Mutating an antibody Fv against the copper chaperone PCu(A)C

Aromatic side chains on a protein surface offer a binder something to bury, but covering them also strips water from neighbouring backbone and charged groups, which then need new partners. This site on the copper chaperone PCu(A)C from Vibrionaceae posed that problem, with aromatic rings set among prolines, glutamates and glutamines on strands and loops.

Target sequence: MKRTLYSALLGLTCLSAQAAVTVTDCVIREPAPGTDKTGLYFTVVYTPTEETSSLRLPAPEALYGAAIPALTSYTELHDMTHVDGVMTMQRIPQIQIKPNDPAVLKPGGKHVMLFNLKQRPLVGETYPVELWMAFDPEVKCNAVVKTSAQIKAGQ

Starting antibody Fv: VH: EVQLVQSGAEVKKPGSSVKVSCKASGGNFRKSIISWVRQAPGQGLEWMGGIFPGFRMINYAQKFQGRVTITADESTSTAYMELSSLRSEDTAVYYCARRDFSKGNKYSWGQGTLVTVSS VL: NFMLTQPHSVSESPGKTVTISCTRSSGSITDDYVYWYQQRPGSAPTTVIYRNSKRPSGVPDRFSGSIDSSSNSASLTISGLKTEDEADYYCQSSERVGFSMVFGGGTKLTVL

Predicted structure:
């Protein structure tokens, strides 16, 4: 009888593999009046798996981009930097995600730029998002549309 | 199975251009980086540039900036490399190499395209 | 920008073991994955190791890859050498910014 309990417990530890990359706090900023572009923000974490450790791969993950097919056909990764005292938005080819070191996309920093919106996203709506990783399977979230004020307040 | 089939060998005159195709089958073309790599006779492998079609990203090696144009057609799963202002030192085998993220990030190689530039 | 340095040639007898080194000049060997390619004369390269140490389907388990952060290098090890292993071997790493491929100079393996 006791051996059957331990066997059932071992069987439960064989659940599906834990995802190496997780995403939280997915938010789309309500577009400014008269524009057809906006920002997408989230936090993404790379937690190396047992497979990664067995390959002896401490290498960072990378985010190559995010897609939101229901809202746009085109996105870019951008960063905000100071160049000669001026805030400058630049397209970047990727965002590195160091092991166990969250990559935070936020206003005034790294973000996904959405272009040529098919429709104006309304506050409170949600949109499925696909994050494309360099090495791991794609990661998904549902982004909620918020105002700039809500995003700044953490609401 | 991922396969890359390139266009046939070409003989070109100095100052002309060549356009090599690389048709991919299998895997996910949008989740692939297609790179172009050349190998001159008796020499090593040299990266020329690559394209990531899913995000419209194109990068060129500095050595080839201004002479190379890389494009992709998602509807036919085909990448192209065009090299202009050809010189005799451009004689090489030109390879496409595909890094397919949907296939565990291993590289697949095309069979190579010999381009001969002769005066 | 970094370089990968390989020995120009190595040779060993059938049944023996050979190790081919690949040393990175700047930055860390652990910053990106290392790949190994085999190229026989007149043929396209084929992948024998990807992601530092993984073998594609169909590659014999006598091929193994490793990294060593203390020497800033990667290695390809081929045990139980066969005459069919005679080829050029290239290591490759990527600069993740701009997804370039950086190749080693190549190593000619002779099986005598």
């Amino acid at each position: 009888m006791k051996r059957t309990l331990y066997s059932a417990l071992l069987g439960l530890t064989c659940l599906s593999a834990q995802a190496a990359v997780t995403v939280t706090d997915c938010v789309i900023r309500e577009p400014a009046p008269g524009t057809d572009k906006t920002g997408l923000y989230f936090t993404v974490v790379y937690t190396p798996t047992e497979e990664t450790s067995s390959l002896r791969l401490p290498a960072p993950e990378a985010l190559y981009g995010a897609a939101i097919p229901a809202l746009t056909s085109y996105t870019e990764l951008h960063d905000m930097t100071h160049v000669d005292g001026v805030m400058t938005m630049q397209r970047i080819p990727q965002i590195q995600i160091k092991p166990n070191d969250p990559a935070v996309l936020k206003p005034g920093g790294k973000h996904v730029m959405l272009f040529n919106l098919k429709q104006r996203p309304l506050v409170g709506e949600t949109y499925p998002v696909e994050l494309w990783m360099a090495f791991d399977p794609e990661v998904k979230c549902n982004a909620v549309v918020k105002t700039s004020a809500q995003i700044k307040a953490g609401q | 199975e991922v396969q890359l089939v390139q266009s046939g060998a070409e003989v070109k005159k100095p100052g002309s251009s060549v356009k090599v195709s690389c048709k991919a089958s299998g895997g996910n073309f949008r989740k692939s980086i297609i790179s172009w790599v050349r190998q001159a006779p008796g020499q090593g492998l040299e990266w020329m540039g690559g394209i990531f079609p899913g995000f419209r990203m194109i990068n060129y090696a500095q050595k080839f900036q201004g002479r190379v144009t890389i494009t992709a057609d998602e509807s036919t799963s085909t990448a192209y490399m065009e090299l202009s202002s050809l010189r005799s030192e451009d004689t090489a085998v030109y390879y496409c190499a595909r890094r397919d993220f949907s296939k565990g990030n291993k590289y697949s190689w095309g069979q190579g395209t010999l381009v001969t530039v002769s005066s | 920008n970094f370089m990968l340095t390989q020995p120009h040639s190595v040779s060993e007898s059938p049944g023996k073991t050979v190790t081919i080194s690949c040393t990175r000049s700047s930055g860390s060997i652990t910053d990106d994955y290392v790949y190994w390619y085999q190229q026989r004369p007149g043929s396209a390269p084929t992948t024998v190791i990807y992601r530092n140490s993984k073998r594609p389907s169909g590659v014999p388990d006598r091929f193994s890859g490793s990294i060593d952060s203390s020497s800033n290098s990667a290695s390809l090890t081929i045990s139980g050498l066969k005459t069919e292993d005679e080829a050029d071997y290239y290591c490759q790493s990527s600069e993740r910014v701009g997804f370039s491929m950086v190749f080693g100079g190549g190593t000619k393996l002779t099986v005598l």

All structures and effects on binding were computed, not measured. Numbering runs sequentially along each chain, without an antibody scheme. Binder residues are labelled heavy or light, and unlabelled residues belong to the target.

In the starting model, heavy Phe55 lay against Gly65, Ala66 and Trp132, while heavy Phe52 and Phe101 met Tyr64. Heavy Lys31 formed a salt bridge with Glu138, and light Tyr33 and Arg96 touched Phe135. Each variant was built on and compared with the best design so far, called the template.

Predicted affinity for the variant with heavy F55Y, light D31G and light R96K fell sharply. In the template, light Arg96 had hydrogen-bonded to the Pro60 backbone, the heavy Phe55 backbone had bonded to Arg91, and light Asp31 had grazed Ala59. The variant could not be placed reliably on the target, so its contacts offered no explanation.

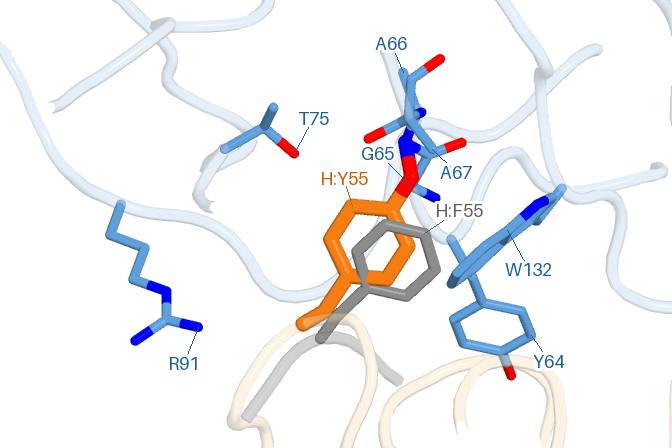
Heavy F55Y is shown near Tyr64, Arg91 and Trp132, with the old side chain gray, the new one orange and target residues blue. These views use one predicted model apiece and draw its polar contacts as dashes; only those that persist from model to model count as bonds in the text.

Heavy R30G, heavy N105Y and light R96Y together left predicted binding about as it was. Heavy Tyr105 exchanged a hydrogen bond to the Ala134 backbone for one to the Asp136 backbone and lay along that loop, while light Tyr96 let go of Pro60 and Phe135. Heavy position 30 stayed marginal. Gains and losses may have cancelled, and the template was kept.

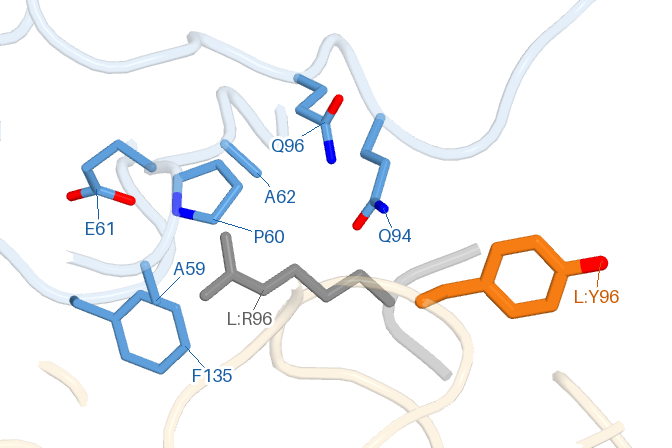
Light R96Y is shown with Pro60, Gln94 and Phe135.

The combination of heavy R56Q, light D32F and light R51N hurt modelled binding. Heavy Gln56 still rested on Tyr74, and both light positions remained peripheral. Elsewhere the heavy chain gained contacts with Tyr64 and Trp132, but light Tyr33 lost Leu57, and light Arg96 lost Phe135 and its bond to Pro60. The light-chain losses perhaps weighed more.

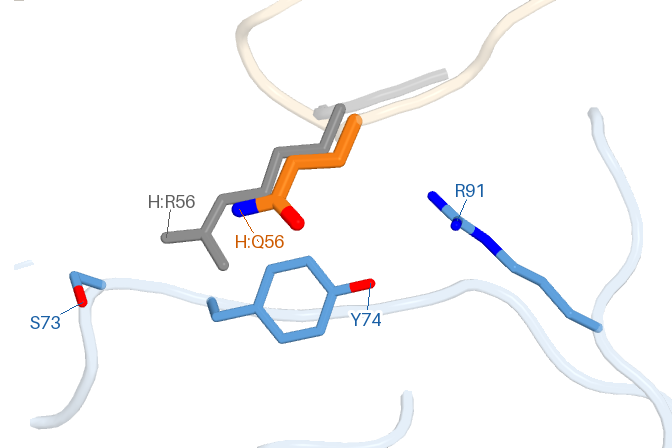
Heavy R56Q is shown beside Ser73, Tyr74 and Arg91.

In the heavy F101L variant, the predicted interaction was greatly strengthened. This CDR-H3 phenylalanine had touched Tyr64 and Ala134, whereas leucine kept only Tyr64. However, heavy Phe52 now reached Trp132, heavy Phe55 reached Tyr64, and heavy Arg99 hydrogen-bonded to the Ala134 backbone. A smaller, still hydrophobic side chain probably let its neighbours settle closer. This variant became the template.

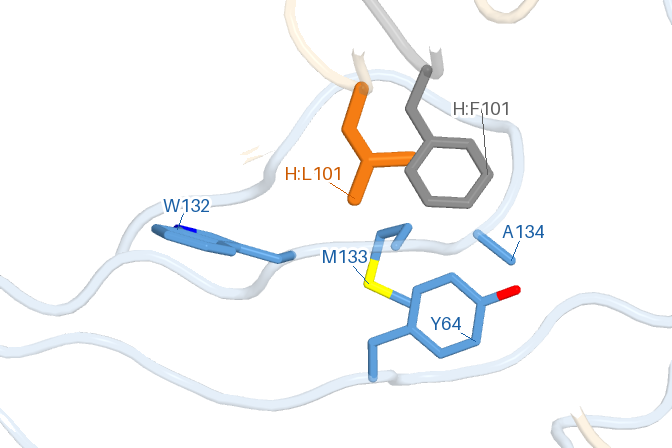
Heavy F101L is shown among Tyr64, Trp132, Met133 and Ala134.

Introducing light F99L brought a large decline in predicted binding. The CDR-L3 phenylalanine had only brushed Tyr64, but leucine made no lasting contact, and light Val97 lost its packing against Gln94. The ring may have supported the shape of its loop, a role that direct contacts would understate.

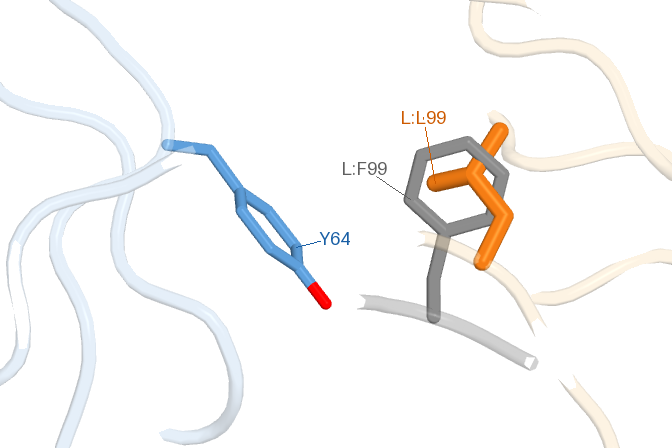
Light F99L is shown next to Tyr64.

Computed affinity after heavy K31R stood about level with that of the template. Arginine preserved the positive charge, the Trp132 contact and the salt bridge to Glu130, though not the one to Glu138. That bridge appeared dispensable here, but the mutation offered no gain and was not kept.

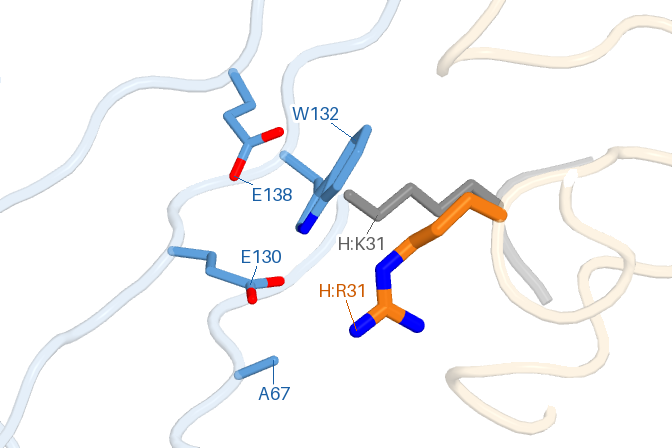
Heavy K31R is shown with Glu130, Trp132 and Glu138.

Predicted affinity for the variant with heavy I33F, heavy R56M and light R96H went up. Light Arg96 had by now no stable partner, whereas histidine bonded to Gln94 through its own backbone. Heavy Met56 held Tyr74 without needing a charge, heavy Phe33 gave up the isoleucine's contact with Tyr64, and light Val97 gained Glu61. No mutation could be credited alone, and all three entered the template.

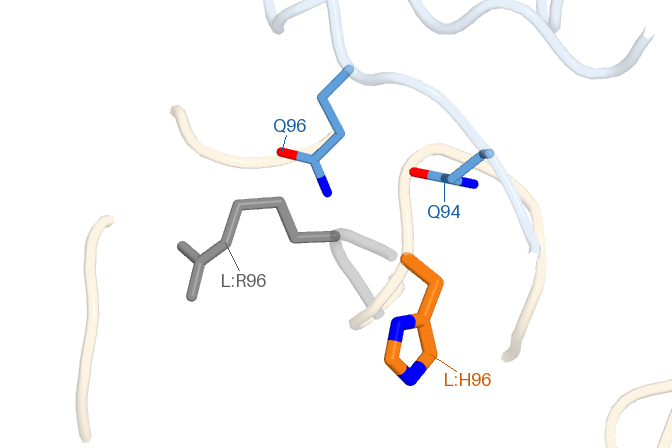
Light R96H is shown beside Gln94 and Gln96.

Light H96D left modelled binding essentially unchanged. The backbone hydrogen bond to Gln94 gave way to a glancing contact, suggesting that neither this bond nor the histidine ring was essential. The template kept histidine.

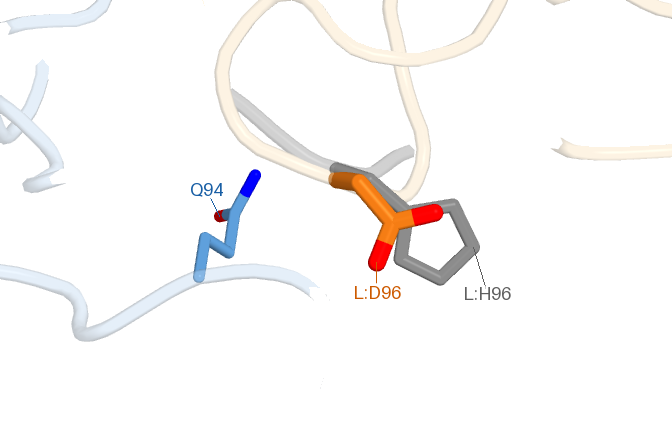
Light H96D is shown next to Gln94.

The combination of heavy R30L, heavy F55Y and light K54M was roughly neutral for predicted binding. Heavy Tyr55 met Tyr64 and Trp132 but lost Gly65, Ala66 and the bond to Arg91. Heavy position 30 lost Trp132, while light Met54 found a hydrophobic partner in Leu55, possibly compensating. Tyrosine was thus tolerated at heavy 55 in this setting, although none of these mutations was kept.

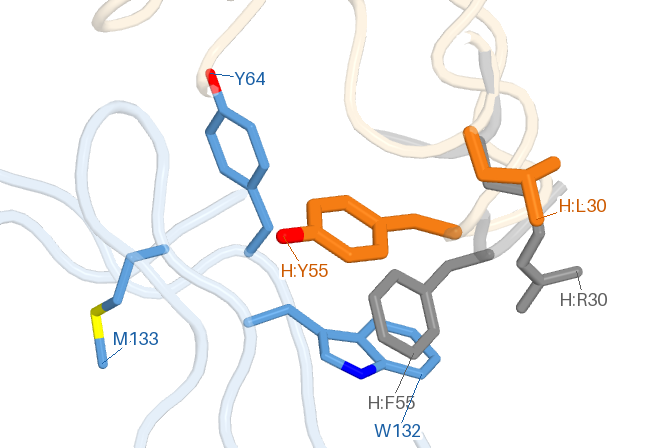
Heavy F55Y and R30L are shown near Tyr64, Trp132 and Met133, with the old binder laid onto the new pose.

In the light F99W variant, the computed interaction was weakened. Tryptophan retained the phenylalanine's packing against Tyr64 and added Pro93, so the contacts did not explain the decline. Taken with the leucine result, it suggested a space suited to the size and shape of phenylalanine.

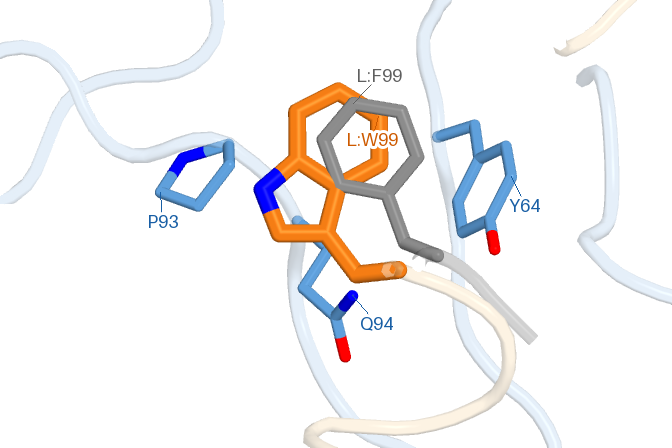
Light F99W is shown with Tyr64, Pro93 and Gln94.

Introducing heavy L101V, light R51G and light V97I produced a decline in expected binding. Light Ile97 still packed broadly, but its backbone bonded to Gln94 instead of Tyr64. Light Gly51 had no side chain to cover Phe135, and heavy Val101 shifted from Pro137 toward Phe135. Heavy Arg99 also lost its bond to Tyr64, so poorer hydrogen bonding around that tyrosine may have contributed.

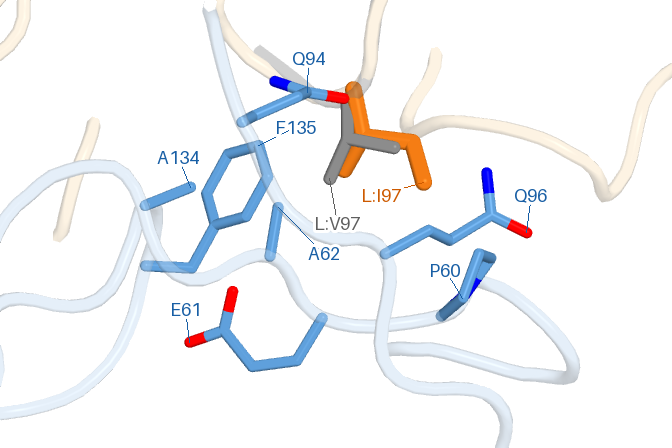
Light V97I is shown among Pro60, Glu61, Ala62, Gln94, Gln96 and Phe135.

Predicted affinity after light D32M, K54H and V97S stood below that of the template. Light Ser97 kept the backbone bond to Tyr64 but shed the valine's packing against Glu61, Ala62, Gln94, Gln96 and Phe135. Light Met32 gained Phe135, and light His54 found no steady partner. A small polar serine probably left the valine's niche underfilled, though it was not tested alone.

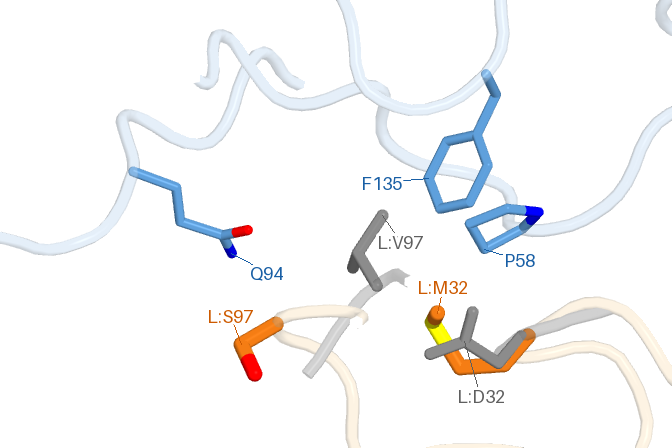
Light V97S and D32M are shown near Pro58, Gln94 and Phe135, with the old binder laid onto the new pose.

Modelled affinity for the variant with heavy F33I, F52L and M57I rose. Restoring heavy Ile33 recovered contact with Tyr64. Heavy Leu52 retained Tyr64 and Trp132, and heavy Ile57 retained Tyr64 and Pro93. Nearby, heavy Leu101 returned to Tyr64, and heavy Met56 left Tyr74 while its backbone bonded to Arg91. The branched aliphatic side chains seemed collectively to fit better around Tyr64, and this variant became the template.

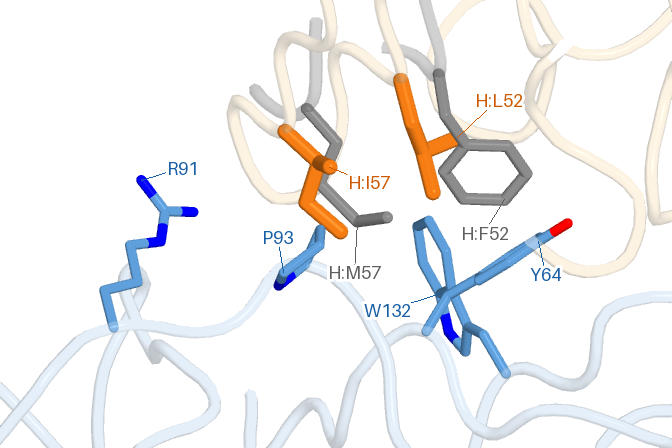
Heavy M57I and F52L are shown with Tyr64, Arg91, Pro93 and Trp132.

Heavy L52I, heavy R99G and light Y33W together weakened predicted binding. Heavy Arg99 had hydrogen-bonded to Tyr64 and the Ala134 backbone while leaning on Phe135, and glycine did none of this. Heavy Ile52 lost Trp132, whereas light Trp33 kept the tyrosine's partners, Ala59 and Phe135. Removing the arginine was a plausible cause, but its effect was not isolated.

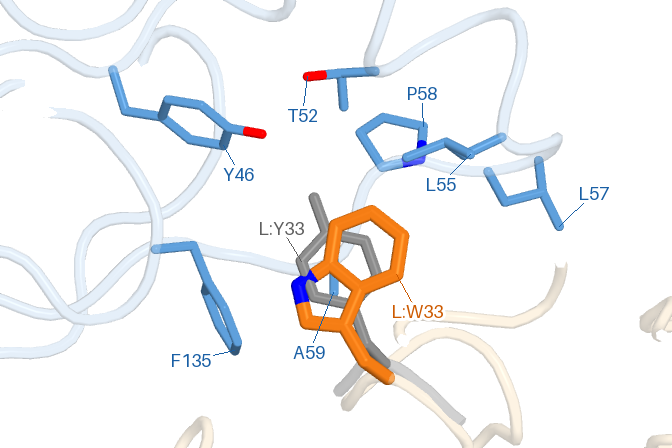
Light Y33W is shown among Leu57, Pro58, Ala59 and Phe135.

The combination of heavy L52E, heavy F55H and light F99K hurt computed binding. Heavy Glu52 hydrogen-bonded to Tyr64 but lost Trp132. Heavy His55 bonded to Trp132 and Glu138 but left Arg91 and the strand from Tyr64 to Ala67, while light Lys99 still lay against Tyr64. The new bonds probably failed to repay the lost packing and the cost of taking polar groups out of water.

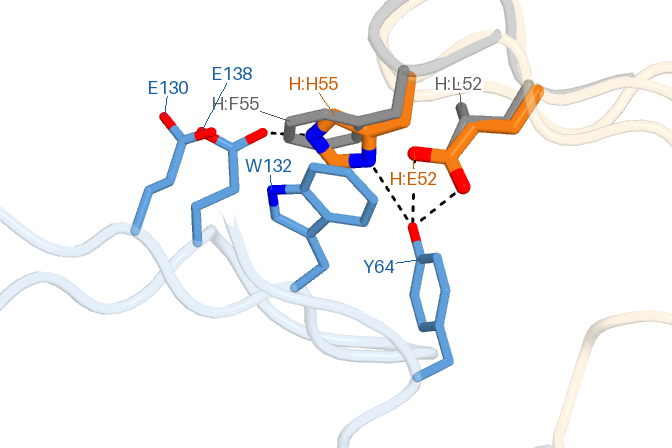
Heavy F55H and L52E are shown near Tyr64, Trp132 and Glu138, with the old binder laid onto the new pose.

The best design overall carried heavy F52L, R56M, M57I and F101L with light R96H. Its interface was modelled with confidence, and its predicted binding was far better than that of the start.

Final sequence: VH: EVQLVQSGAEVKKPGSSVKVSCKASGGNFRKSIISWVRQAPGQGLEWMGGILPGFMIINYAQKFQGRVTITADESTSTAYMELSSLRSEDTAVYYCARRDLSKGNKYSWGQGTLVTVSS VL: NFMLTQPHSVSESPGKTVTISCTRSSGSITDDYVYWYQQRPGSAPTTVIYRNSKRPSGVPDRFSGSIDSSSNSASLTISGLKTEDEADYYCQSSEHVGFSMVFGGGTKLTVL

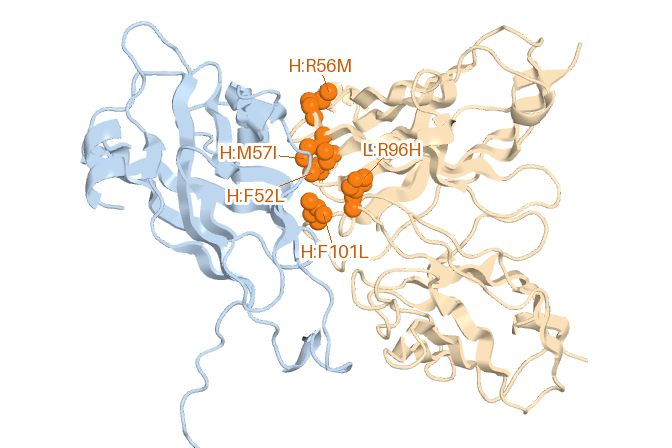
The whole final complex is shown with the target pale blue, the binder pale orange and side chains that differ from the start as orange spheres.

The predictions favored a binder that enclosed Tyr64 in well-fitted hydrophobic side chains while covering Trp132 and Phe135. The clearest evidence, from single mutations, supported leucine over phenylalanine at heavy 101, and phenylalanine over leucine or tryptophan at light 99. Grouped mutations and contacts pointed to branched aliphatic residues at heavy 33, 52 and 57, phenylalanine or perhaps tyrosine at heavy 55, valine at light 97, and arginine at heavy 99 to hydrogen-bond with Tyr64 and the Ala134 backbone. Heavy 31 accepted lysine or arginine, and light 96 tolerated quite different side chains.

The predictions disfavored variants that put charged residues into the hydrophobic ring around Tyr64 or cut back heavy Arg99 or light Val97. Extra bulk and new hydrogen bonds did not reliably help, and the favored side chains appeared to be those that let their neighbours fit too.